Researcher: The target is an ATP-binding cassette domain-containing protein from Actinomycetota. Where does the binder, a 63-residue miniprotein, sit on it?

Target: MSQWFRVINFCASEHGYLSVSTGWDNLVMFGRLYHLSPQSAKKRAEELLEQFSLTDAAKRSIRTYSGGMRRRLDLAASLIVRPKILFLDEPTTGLDPRGRQEMWGVIQSLVKGGTTLLLTTQYLEEADSLADEIVVVDHGKVIARGTSDELKRQVGGERLEVVSESKDLDQVAKIVASVTGANIKRDDDLRQVSAPVTSGSRALIDAARALDEAGIHPLDIGLKRPSLDDVFIALTGHVAEEKVEEVAPTRGRRKK

Starting binder: QKIFALINIYKKLGDNDDSENYKKVLLKFAKEVIDEVADDDDDDDDDDIDEVILEFIDLVFKH

Modeller: Its first strand pairs with two target strands, around L117 to T121 and E133 to V137, while its two helices cover neighbouring side chains. All structures and effects on binding here are computed, not measured.

Researcher: What happens with L6->S/E32->D?

Modeller: Predicted binding is much weaker. Binder L6 touches target V137 from the pairing strand, and binder E32 forms a salt bridge with target R145. Both replacements are shorter, and serine is also polar. With no reliable placement for this binder, the cause stays uncertain.

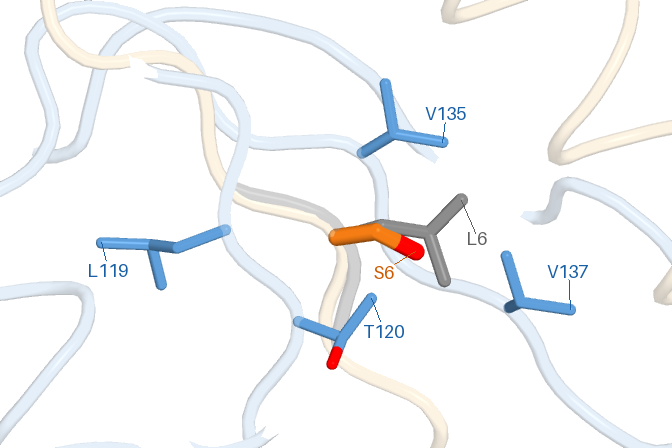
L6->S near target L119, V135 and V137, with the old side chain gray, the new one orange and target residues blue. Here and below, any dashes link polar atoms that lie close in one sampled model; the description keeps to bonds found in a majority of the models.

Researcher: And N8->D/D18->E?

Modeller: Predicted binding is about the same. Binder position 8 keeps its backbone hydrogen bond with target T121, which needs no particular side chain, and the longer glutamate at 18 still meets target H139. The starting design remains the running best.

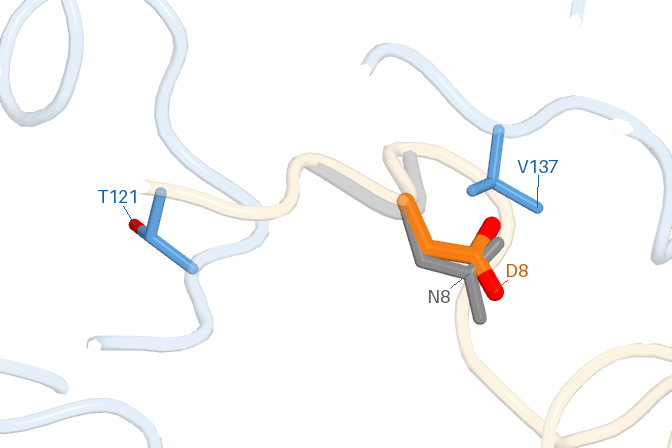
N8->D beside target T121 and V137.

Researcher: What does I9->P do?

Modeller: It makes predicted binding stronger and becomes the running best. In the loop just past the binder's strand, proline touches target L124 and F232, as isoleucine does. Those contacts don't explain the gain, though the ring may steady the loop.

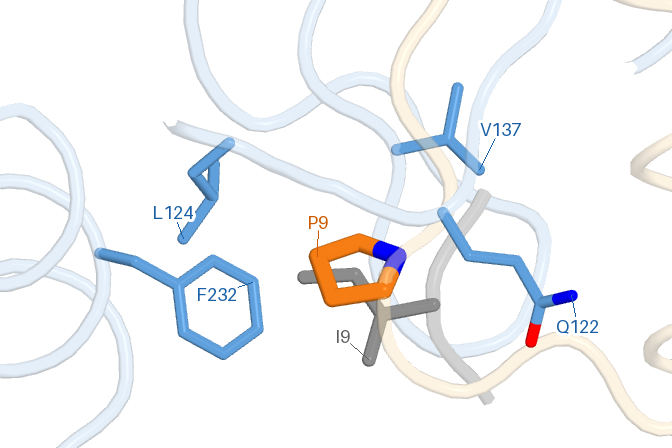
I9->P with target L124 and F232.

Researcher: How does F4->L/V33->S fare?

Modeller: Predicted binding is far weaker, so neither change stays. Leucine at binder position 4 keeps the strand pairing but trades target T116 for V135, while serine at 33, in the first helix, meets target I85. The binder shifts, and its A30 and I34 lose target F87. Shrinking two hydrophobic side chains may undermine the packing between strand and helix.

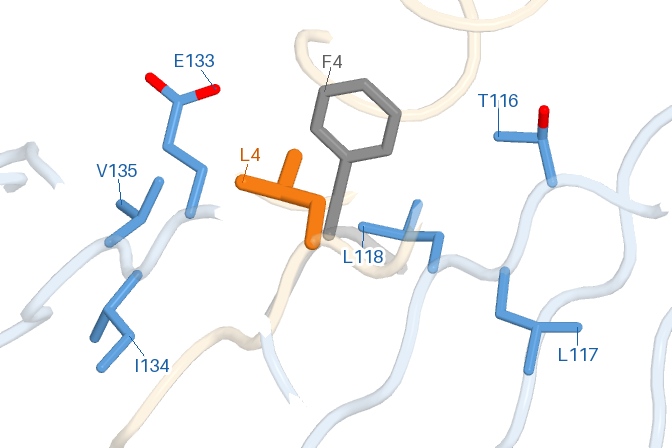
F4->L among target T116, L118, E133 and V135.

Researcher: What about I7->A/D44->P?

Modeller: Predicted binding is stronger, making this the running best. Alanine at binder position 7 gives up isoleucine's contacts with target L124, A127, I134 and V136, yet keeps the backbone bonds with V135 and V137. Binder P44 reaches target W4 and V7, where aspartate has no lasting contact. Relief of crowding or the new hydrophobic loop contact could be responsible.

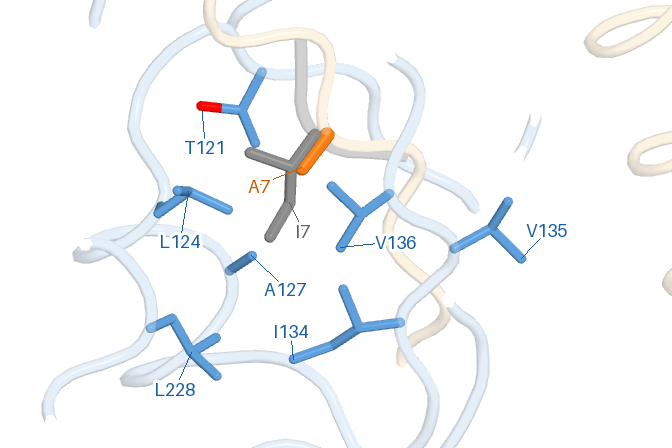
I7->A with target L124, A127, I134 and V136.

Researcher: And I34->M/D48->T?

Modeller: Predicted binding hardly moves, and the running best stands. Methionine in the binder's first helix keeps target I8 and I85 but loses F87. Threonine in the second keeps target W4 but loses aspartate's hydrogen bond to S2. Neither lost contact looks essential.

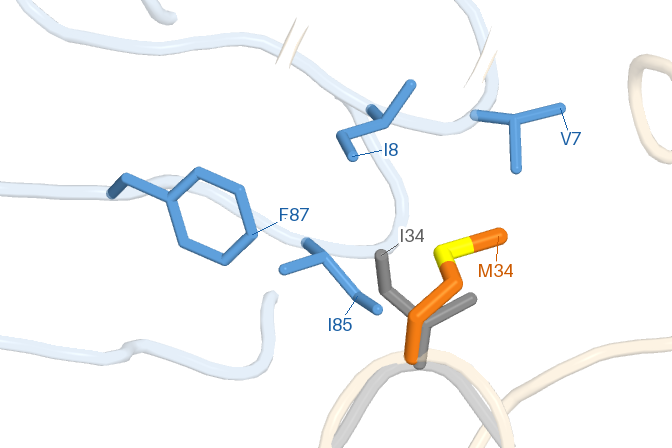
I34->M near target I8, I85 and F87.

Researcher: What comes of L6->N/N8->H?

Modeller: Much weaker predicted binding, so both are dropped. The backbone bonds survive, but binder position 6 loses target V135 and V137, and position 8 moves its side-chain contact from V137 to T121. A polar amide probably suits those valines poorly, although the histidine may also contribute.

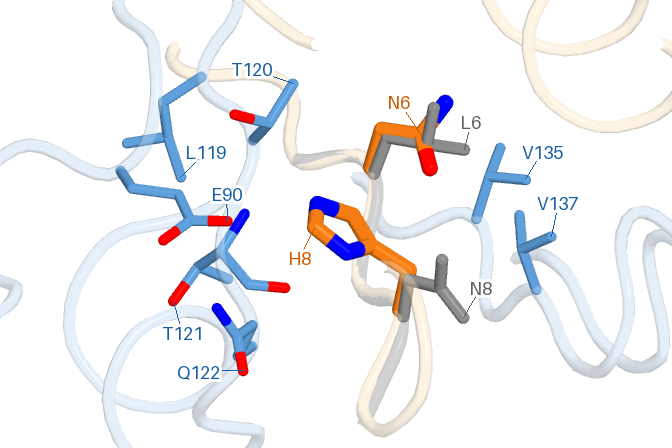
L6->N/N8->H with target T121, V135 and V137.

Researcher: How about L26->Q/E32->Q?

Modeller: Predicted binding is weaker, and the running best stays. Binder position 26 only grazes the target with either residue. At 32, the salt bridge to target R145 becomes a hydrogen bond, and binder F29 loses that arginine. The missing charge may matter, as may a polar replacement for a leucine that could support the binder's fold.

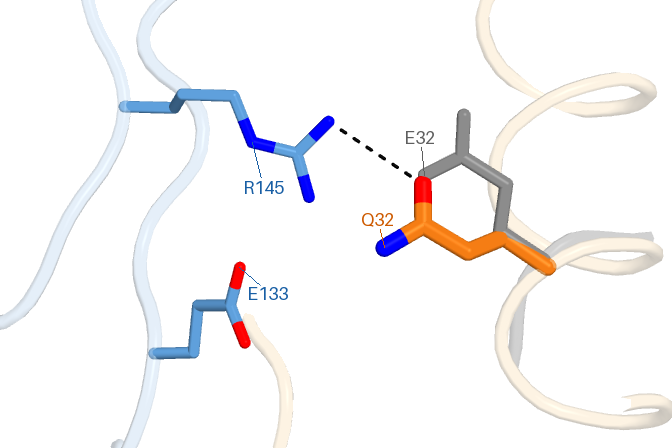
E32->Q near target E133 and R145.

Researcher: And I53->E?

Modeller: This gives weaker predicted binding and is not kept. Isoleucine in the binder's second helix rests against target F87, whereas glutamate finds no consistent partner. A charge probably fits badly in this hydrophobic neighbourhood.

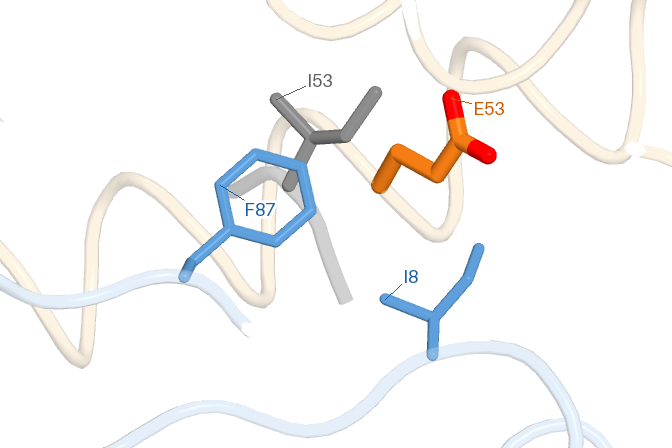
I53->E near target I8 and F87.

Researcher: What does Y10->E/D42->S do?

Modeller: It leaves predicted binding about level, so the running best holds. Binder position 10 loses target H139 and only brushes D138 and H238, while position 42 loses its salt bridge with target K84. These loop contacts appear dispensable.

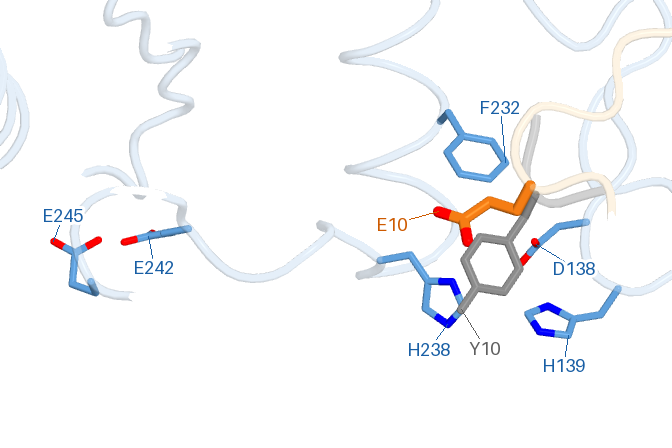
Y10->E near target D138, H139 and H238.

Researcher: And Y22->M?

Modeller: Predicted binding is essentially unchanged, and tyrosine stays. Methionine in the binder's first helix keeps target V137 and adds H139 and G140, but binder K11 loses its salt bridge with target E90. The gains and losses may cancel.

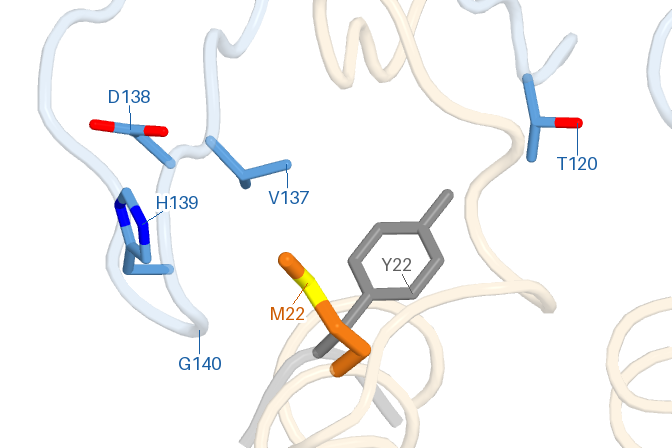
Y22->M with target V137, H139 and G140.

Researcher: What happens with A7->K/V37->I?

Modeller: Predicted binding is far weaker, so neither is carried forward. Lysine at binder position 7 reaches target Q122 and L124, but the backbone bonds with V135 and V137 disappear. Binder position 37 keeps target I85 and T116. That points to the long, charged lysine disrupting strand pairing, though it isn't tested alone.

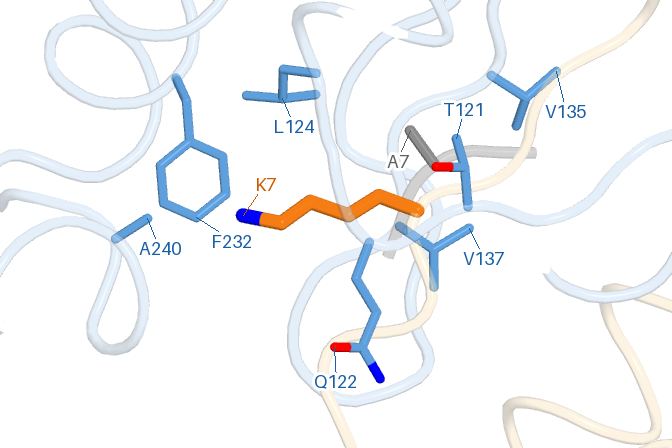
A7->K among target Q122, L124, V135 and V137.

Researcher: How does D17->P fare?

Modeller: There is little difference in predicted binding, and aspartate stays. Neither residue at this spot in the binder's first helix keeps contact with the target.

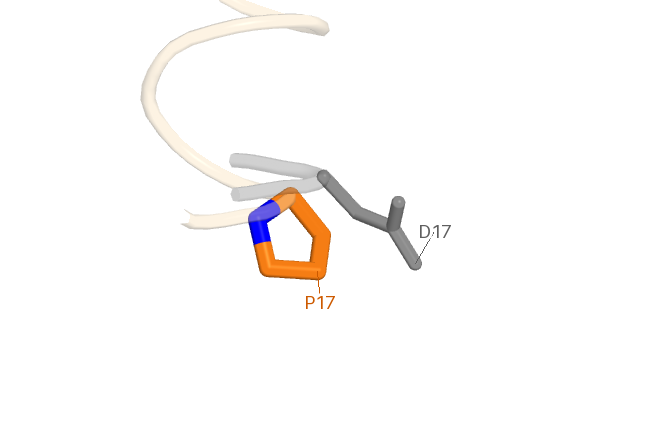
D17->P, with no target residue close enough to be drawn.

Researcher: What about E51->I/F56->Y?

Modeller: Predicted binding is about the same, leaving the running best in place. Binder position 51 has no regular target partner either way. Tyrosine at 56 keeps phenylalanine's contacts, including target F87, and adds hydrogen bonds to target L88 and T120. Those may only repay the cost of taking its hydroxyl out of water.

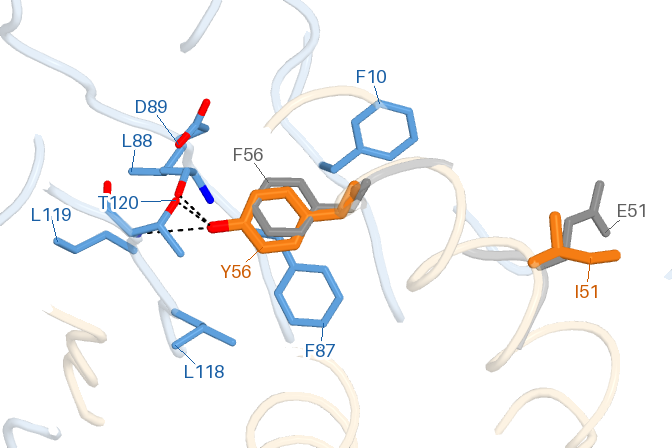
E51->I/F56->Y with target F87, L88 and T120.

Researcher: And L6->I/V52->A?

Modeller: Predicted binding is stronger, and this becomes the running best. Binder I6 keeps the backbone bonds with target L119 and T121, and touches L118 instead of V135 and V137. Binder A52 meets target F5 in place of W4 and I8. Isoleucine's preference for strands may help, or alanine may let the second helix settle differently, since binder I53 also leaves target F87.

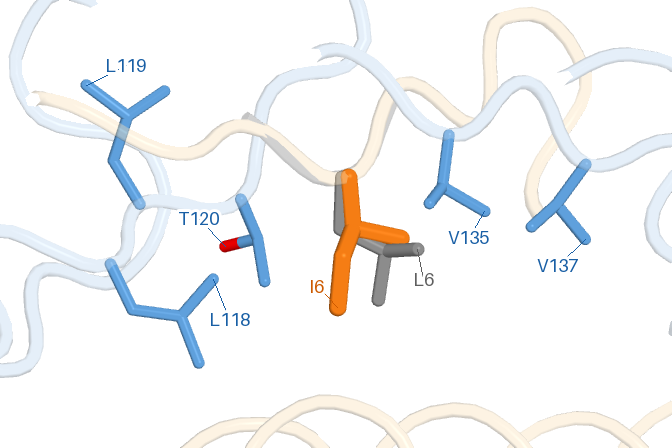
L6->I among target L118, L119, V135 and V137.

Researcher: What does D48->E do?

Modeller: Predicted binding stays about where it is, so aspartate remains. It touches target S2 from the binder's second helix, while the longer glutamate only skims S2 and F5.

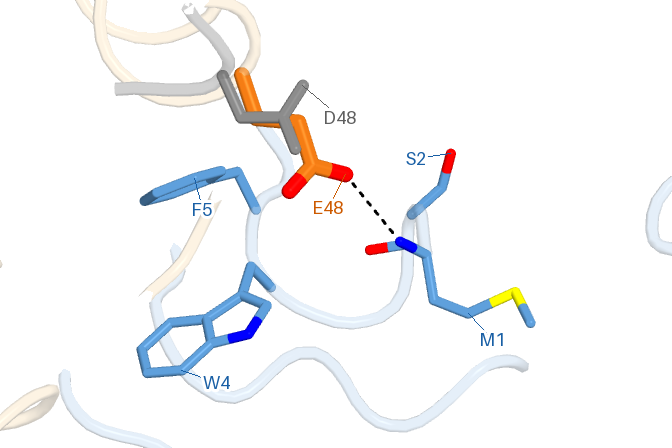
D48->E near target S2 and F5.

Researcher: Which design is best overall?

Modeller: The one carrying L6->I/I7->A/I9->P/D44->P/V52->A, whose predicted binding is much stronger than the starting design's. Only I9->P shows its benefit alone, as the others arrive in pairs.

Final binder: QKIFAIANPYKKLGDNDDSENYKKVLLKFAKEVIDEVADDDDDPDDDDIDEAILEFIDLVFKH

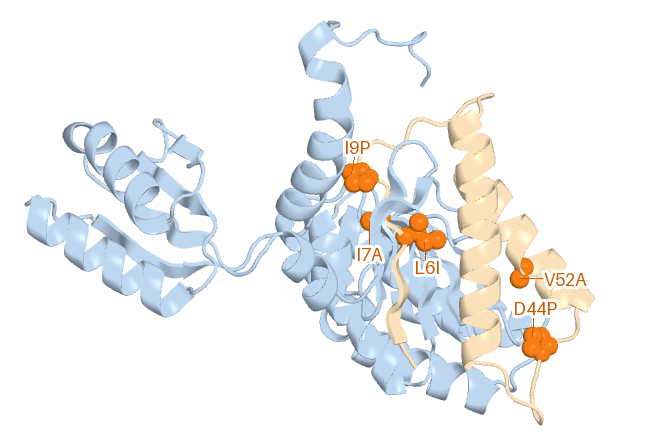
The final complex, with the target pale blue, the binder pale orange and side chains that differ from the start as orange spheres.

Researcher: So what does this target want from a binder?

Modeller: The predictions favor a strand, binder positions 2 to 8, whose backbone pairs with both target strands. Its favored side chains are hydrophobic: I3 against target V111 and L130, an aromatic F4 by target L118, isoleucine at 6 and a small alanine at 7. Proline suits position 9, beside target L124 and F232.

Around that strand, the best design covers target I85, F87 and L118 with hydrophobic helix residues such as binder F29, V33, I34 and F56. It pairs binder E32 with target R145 and sets binder P44 and A52 against target F5.

The predictions disfavor a charge at binder position 53. From paired changes, and so less certainly, they also argue against polar residues at 6, lysine at 7, shrinking 4 and 33 together, and replacing E32. Extra hydrogen bonds at 56 and swaps at peripheral positions such as 10, 17, 42 and 48 bring no predicted gain.